# A nanobody against SecB, one candidate at a time

A proline, a rigid ring with no backbone NH to donate, sat in a loop of hydrophobic residues beside an exposed strand on the target. That target was the protein-export chaperone SecB from *Fusicatenibacter saccharivorans*, and the binder was a nanobody. All structures and binding outcomes here were computed by a prediction model rather than measured.

Target sequence: MNIDKNEKSILRLEKIVVEDISFKRFNTEATKIEKDAEVSFSKQLNQMEKSLYKVTVSVGINSNSVCNMNITMSGFFRLEEDSTLGKRLLQTNAVAILFPYVRSQLTLLTSQPGFDPVILPVMNINALFANEKY

Starting nanobody: EVQLAESGGGLVEPGGSLRLSCAASGRGFSDYDMGWGRQAPGKQRELVATIFTNGWRLYVDSVKGRFTISRDNAKNTVYLQMNSLKPEDTAVYYCNADPLTRGGGWLTSWGQGTQVTVSS

The two are predicted to dock like this:
Amino acid sequence: MNIDKNEKSILRLEKIVVEDISFKRFNTEATKIEKDAEVSFSKQLNQMEKSLYKVTVSVGINSNSVCNMNITMSGFFRLEEDSTLGKRLLQTNAVAILFPYVRSQLTLLTSQPGFDPVILPVMNINALFANEKY
Amino acid sequence: EVQLAESGGGLVEPGGSLRLSCAASGRGFSDYDMGWGRQAPGKQRELVATIFTNGWRLYVDSVKGRFTISRDNAKNTVYLQMNSLKPEDTAVYYCNADPLTRGGGWLTSWGQGTQVTVSS
């Protein structure tokens, strides 16, 4: 695989914001999320200016008998080259750059009294969006 | 190394149901995130569902509420229960396995696939 070795020089992360955080507890006696909880993941790309793009990532965890939570975060990326490769990097590398921030926020959100902290499983970001045969 | 064999595909009417199975061979099944992808004619393969080693499940929006992924570690098998099938679900469905200890690169193992066709 010939991944762009200078990803940061092509994509510049200028700003990260939290768009939404939600946490709703259904059972105050439950101290941890169920083993079969459902995870949801979505992303959105919006062009803000000629070379500035907003990549938004949402991750939700649904444990019906325990809690629901969601974190939505956006990163603002400056793209040095406006090309098909550049837009593909926004869809993949930008998400990979944001994901640790989302994971950190979910862990903080679950570090509440009476609740065991949640650490998202390791995820292969590329497998979540597209499969390449190479 | 794990080898994967899918089964359970077929022809079904819209609104119908199918259950796909994926038998895995090799050691360490419980250490793999297991999942299903699908590829429709002329399209790229896309993720459908993943069941993580901790039991958490992930679904893409287009199948959430209709498909259920599950695993049986004693039988080294992962399942995909597909309900309320739509013509746009027509695709070859591939089972995949992703090892926990590899964080980088493209080391996902895929099976040979099983055809699902939804048409009236």
């Amino acid at each position: 695989m010939n991944i762009d070795k200078n990803e940061k020089s092509i994509l510049r992360l200028e700003k990260i914001v939290v768009e939404d955080i939600s946490f709703k507890r259904f059972n105050t006696e439950a101290t941890k999320i169920e083993k079969d909880a459902e995870v949801s993941f979505s992303k959105q790309l919006n062009q803000m200016e000629k070379s500035l793009y907003k990549v938004t990532v949402s991750v939700g965890i649904n444990s019906n008998s325990v809690c629901n939570m969601n974190i939505t975060m956006s990163g603002f990326f400056r793209l040095e080259e406006d090309s098909t490769l550049g837009k593909r990097l926004l869809q993949t590398n930008a998400v990979a750059i944001l994901f640790p921030y989302v994971r950190s926020q979910l862990t903080l959100l679950t570090s509440q009294p009476g609740f065991d902290p949640v650490i998202l499983p390791v995820m292969n970001i590329n497998a979540l969006f597209a499969n390449e045969k190479y | 190394e794990v080898q994967l064999a899918e089964s359970g595909g077929g022809l079904v009417e819209p609104g119908g149901s199918l259950r796909l199975s994926c038998a895995a061979s090799g050691r360490g099944f419980s250490d793999y995130d297991m999942g299903w992808g699908r590829q429709a004619p002329g399209k790229q393969r896309e993720l459908v569902a993943t069941i993580f080693t901790n039991g958490w499940r992930l679904y893409v929006d287009s199948v959430k509420g209709r498909f259920t992924i599950s695993r049986d570690n004693a039988k080294n098998t992962v399942y995909l229960q597909m309900n309320s099938l739509k013509p746009e679900d027509t695709a070859v469905y591939y089972c995949n396995a992703d090892p926990l200890t590899r964080g980088g690169g493209w080391l996902t193992s895929w099976g040979q696939g099983t055809q699902v066709t939804v048409s009236s």

Residues are numbered sequentially along each chain, not by an antibody scheme. At the start, the binder engaged mainly through CDR2. Its Phe52 rested on target Pro121 and Met123, its Trp56 lay among several nonpolar side chains, and its Arg57 paired backbone to backbone with target Ala37 and Val39. Each candidate carried one or two swaps in the binder and was compared with the incumbent, the best design so far.

## Leu58→Pro and Trp106→Phe

Predicted binding after Leu58→Pro and Trp106→Phe was worse than the incumbent's. In CDR2, Leu58 had packed against target Val39 and Leu128, while Trp106 in CDR3 only grazed target Ala127. The candidate had no reliable pose. Proline may have distorted the backbone beside Arg57, although the two swaps were not separated.

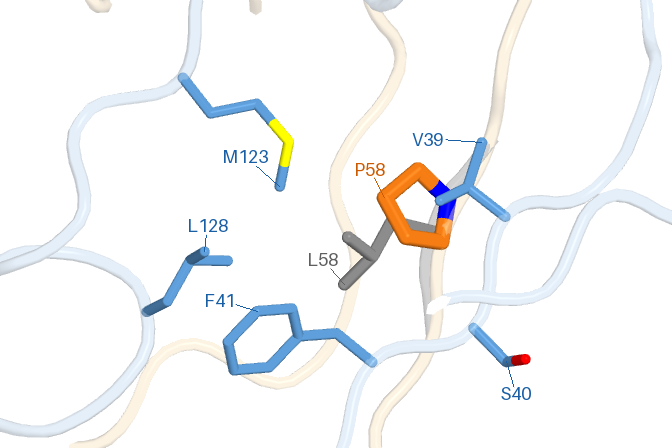
Leu58→Pro, overlaid on the earlier pose near target Val39, Phe41 and Leu128, with the old side chain gray, the new one orange and target residues blue. In every panel, a dashed line is a polar contact in that particular model; the discussion ignores those that don't recur across predictions.

## Trp56→Leu and Trp106→Ser

With Trp56→Leu and Trp106→Ser, the modelled strength of binding shrank. Trp56 had contacted target Ile33, Lys35, Ala37, Val39, Ile61, Val118 and Pro121, and hydrogen-bonded to the backbones of Glu34 and Lys35. No dependable placement remained. Leucine probably could not span so broad a surface, though serine at the peripheral position 106 may have contributed.

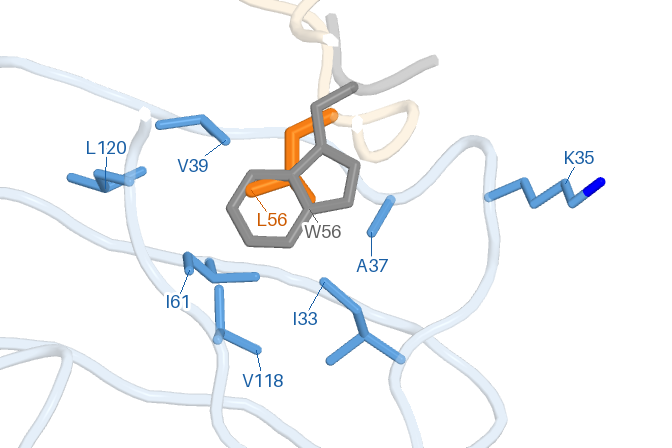
Trp56→Leu among target Ile33, Ala37, Val39, Ile61 and Val118.

## Phe52→Leu

Phe52→Leu was evaluated for its effect on binding, and the prediction was unfavorable. The aromatic ring had covered target Pro121 and Met123, and with leucine the complex became uncertain. Because this swap came alone, it suggested that hydrophobicity was not enough here: a flat ring stacks well against proline and methionine.

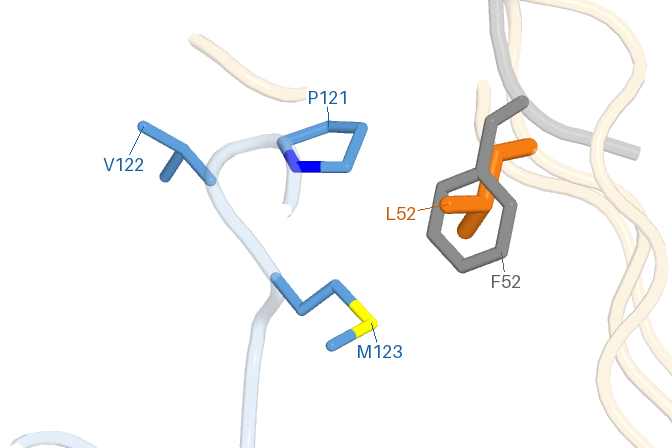
Phe52→Leu beside target Pro121, Val122 and Met123.

## Asn54→Gln and Trp56→Tyr

Were the binder to take on Asn54→Gln and Trp56→Tyr, the expected result would be a loss of binding. Asn54 in CDR2 had only brushed target Lys35 and Pro121, so Trp56 had more to lose. The model could not place this candidate with confidence. Tyrosine is aromatic but lacks tryptophan's breadth and ring NH, a plausible cause that the paired swap left unproven.

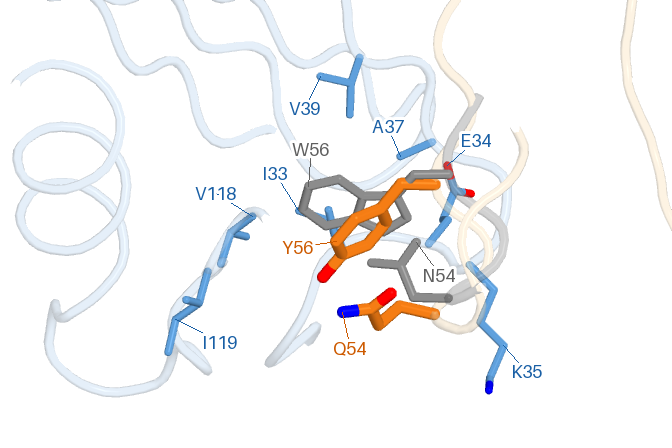
Trp56→Tyr and Asn54→Gln near target Ile33, Glu34, Lys35 and Val39.

## Gly55→His and Trp56→Arg

With Gly55→His and Trp56→Arg, predicted affinity was lower than the incumbent's. Gly55 had lightly touched target Lys35 and Asp36. Again no trustworthy pose emerged, perhaps because arginine brought a charge into the largely nonpolar surroundings of Trp56. The histidine's share was unknown, and the starting design remained the incumbent.

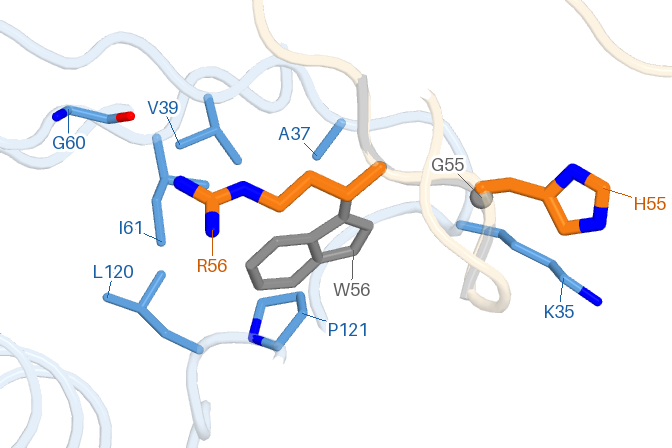
Trp56→Arg and Gly55→His, overlaid on the earlier pose near target Lys35, Val39, Ile61 and Pro121.

## Arg102→Glu

Computed binding after Arg102→Glu was better than the incumbent's, and the swap was carried forward. Neither side chain at this CDR3 position held a steady target contact, although framework Leu47 gained a backbone hydrogen bond to target Asn131. Removing a positive charge may have helped, but the local contacts offered no explanation.

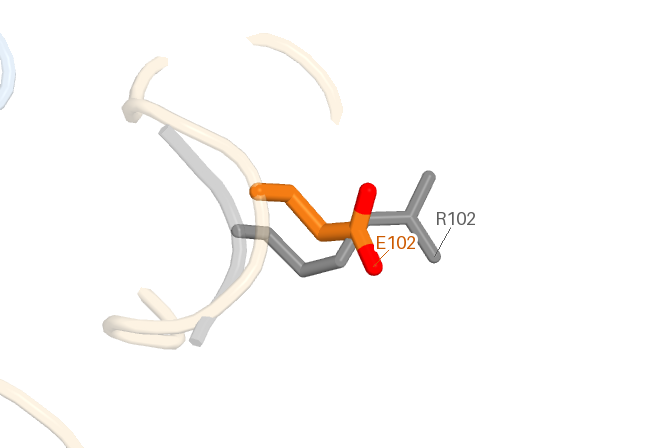
Arg102→Glu, with no target residue close enough to be drawn.

## Gly55→Glu and Glu102→Lys

For the candidate with Gly55→Glu and Glu102→Lys, the predicted strength of binding fell. Gly55 had skimmed target Lys35, Asp36 and Ala37, Glu102 had no lasting partner, and the new pose was unreliable. Glutamate near target Asp36 might have been repelled, or the restored positive charge at 102 might have been unwelcome.

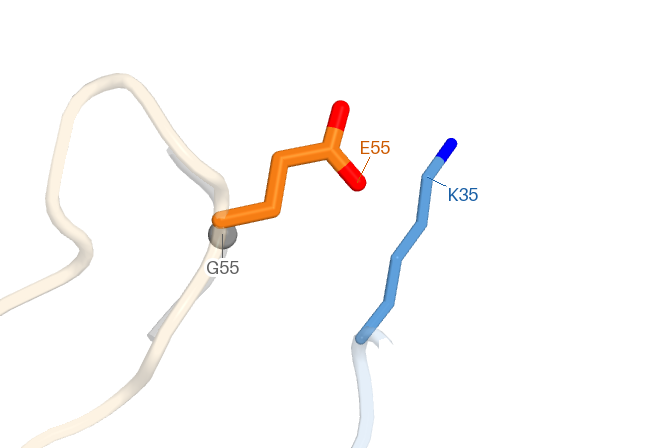
Gly55→Glu beside target Lys35.

## Asp33→Asn

The computed verdict on Asp33→Asn was favorable, and this candidate became the incumbent. In CDR1, aspartate had hardly reached target Val122, whereas asparagine hydrogen-bonded to its backbone. The two are almost the same size, but the neutral amide can donate a hydrogen bond and costs less to bury, which probably suited this hydrophobic loop.

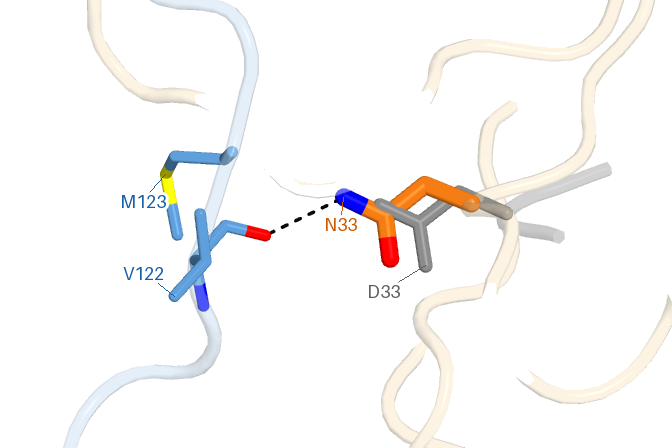
Asp33→Asn beside target Val122 and Met123.

## Asn33→Phe

Taking on Asn33→Phe was predicted to cost binding, so asparagine stayed. Phenylalanine gave up the backbone hydrogen bond and packed against target Pro121, Val122 and Met123. Elsewhere, binder Leu58 picked up contact with target Leu128, while binder Leu100 lost its contact with Val122. The added bulk apparently did not repay the lost bond and the disturbed neighbor.

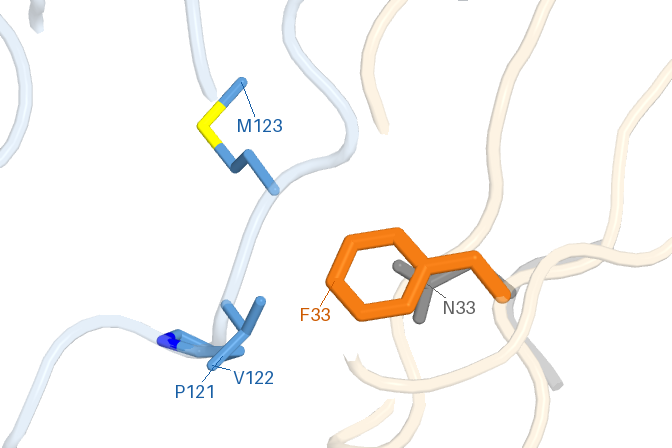
Asn33→Phe against target Pro121, Val122 and Met123.

## Gly55→Tyr and Leu58→Thr

With Gly55→Tyr and Leu58→Thr, modelled affinity was higher than the incumbent's, and both swaps were kept. Tyr55 packed against target Lys35, which glycine had merely grazed. Leu58 had by then been resting on target Val39 and Phe41; threonine retained the Phe41 contact and hydrogen-bonded to the Val39 backbone. Binder Phe52 lost a contact with Val39. A ring suits lysine's aliphatic stem and threonine suits a strand edge, so either swap could have helped.

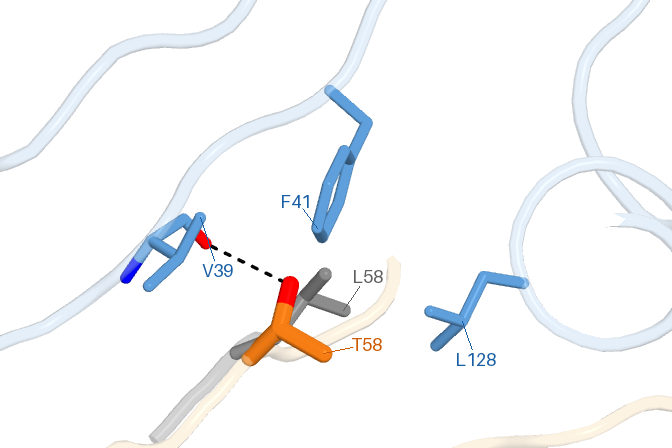
Leu58→Thr beside target Val39, Phe41 and Leu128.

## Glu102→Pro

Predicted binding after Glu102→Pro was on par with the incumbent's, which was retained. In the incumbent, Glu102 now formed a salt bridge with target Arg103. Proline made no steady contact, and binder Trp56 stopped packing against target Lys35. The salt bridge therefore seemed to be worth little.

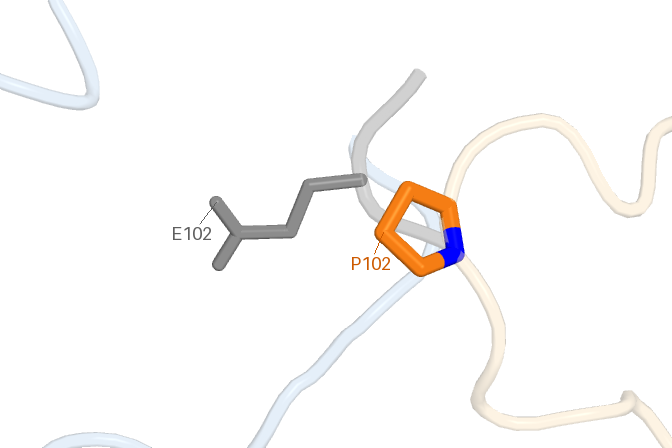
Glu102→Pro, with the old binder overlaid on the new pose and no target residue close enough to be drawn.

## Leu100→Ile

For Leu100→Ile, the modelled strength of binding persisted, and the swap was not adopted. Both isomers packed against target Val122 from CDR3, so this contact appeared indifferent to where the side chain branched.

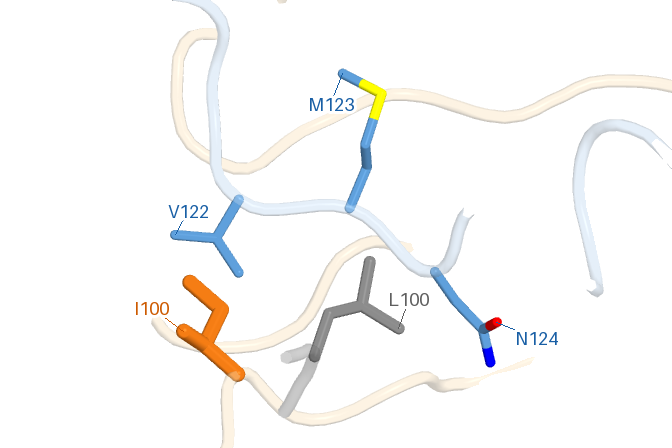
Leu100→Ile near target Val122, Met123 and Asn124.

## Glu102→Asp

The prediction for Glu102→Asp was neutral, and glutamate stayed. The shorter acid lost the salt bridge to target Arg103 and found no regular partner. Since glutamate, proline and aspartate fared alike, the earlier gain more likely came from removing arginine than from forming a particular bond.

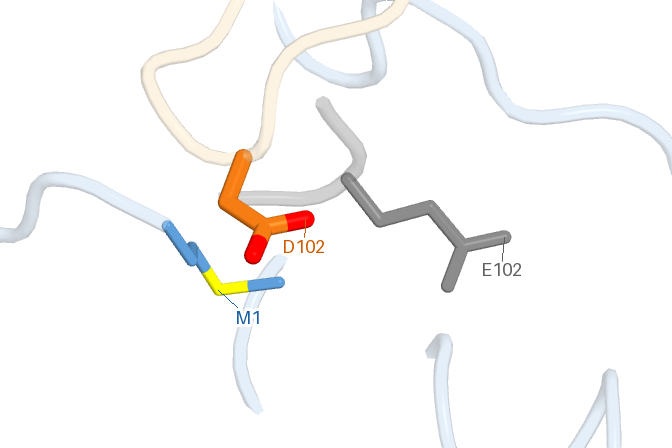
Glu102→Asp, with the old binder overlaid on the new pose and target Met1 drawn.

## Asp31→Lys and Thr50→Leu

Were the binder to take on Asp31→Lys and Thr50→Leu, the expected result would be an improvement, and both were carried forward. Position 31 in CDR1 had no steady target contact before or after. Position 50 in CDR2 only brushed target Leu128 with either side chain. Leucine is a natural neighbor for leucine, but the contacts did not account for the gain.

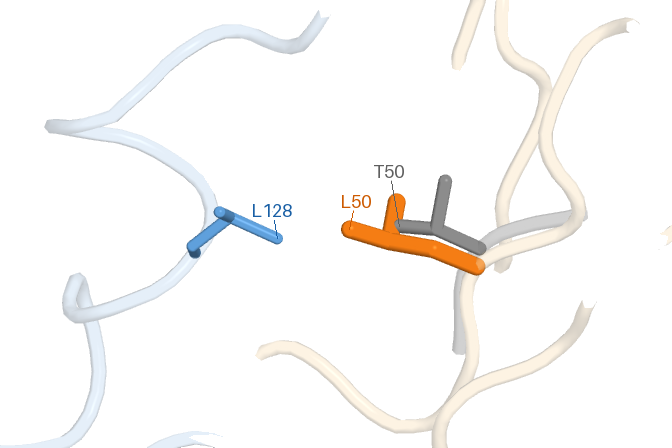
Thr50→Leu beside target Leu128.

## Gly28→Asn and Pro99→Leu

With Gly28→Asn and Pro99→Leu, computed affinity rose above the incumbent's, and both swaps were kept. Neither position, in CDR1 and CDR3 respectively, held a steady target contact before or after. However, binder Trp106 began packing against target Val122 and Met123. Releasing proline's constraint may have let CDR3 settle, though neither swap was tested alone.

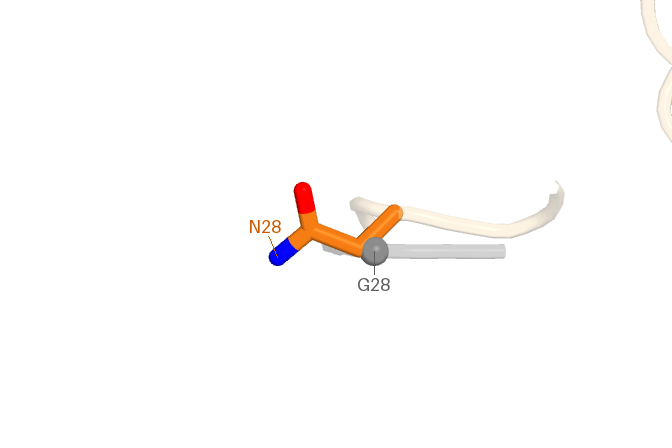
Gly28→Asn, with no target residue close enough to be drawn.

## The resulting design

That candidate was the best overall, with a confidently modelled interface and far better predicted binding than the start. It carried Gly28→Asn, Asp31→Lys, Asp33→Asn, Thr50→Leu, Gly55→Tyr, Leu58→Thr, Pro99→Leu and Arg102→Glu.

Final nanobody: EVQLAESGGGLVEPGGSLRLSCAASGRNFSKYNMGWGRQAPGKQRELVALIFTNYWRTYVDSVKGRFTISRDNAKNTVYLQMNSLKPEDTAVYYCNADLLTEGGGWLTSWGQGTQVTVSS

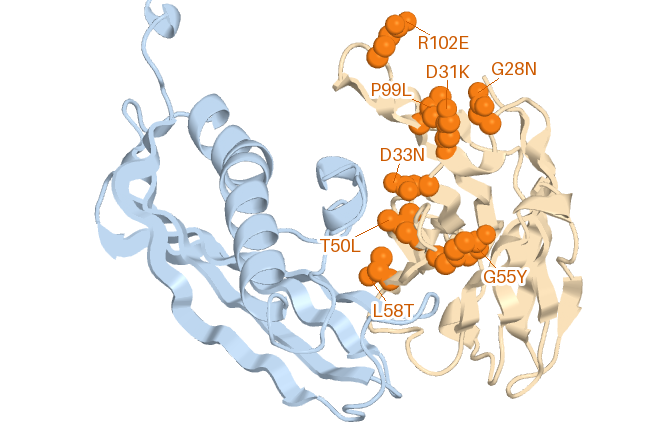
The whole final complex, with the target pale blue, the binder pale orange and side chains that differ from the start as orange spheres.

## What this target wants

The predictions favored an interface carried by CDR2: an aromatic ring at binder position 52 over target Pro121 and Met123, tryptophan at 56 against the hydrophobic cluster, and backbone pairing from Arg57 to target Ala37 and Val39. Tyr55 and Thr58 were favored as a pair. Along target Val122 to Asn124, the preferred model used a small neutral amide at binder position 33, leucine or isoleucine at 100, a hydrogen bond from Asp98 to Asn124, and packing from Trp106.

The predictions disfavored leucine at 52, aspartate or phenylalanine at 33, and a positive charge at 102. Proline at 58 and replacements for Trp56 or Trp106 also looked best avoided, although those were seen only in paired swaps.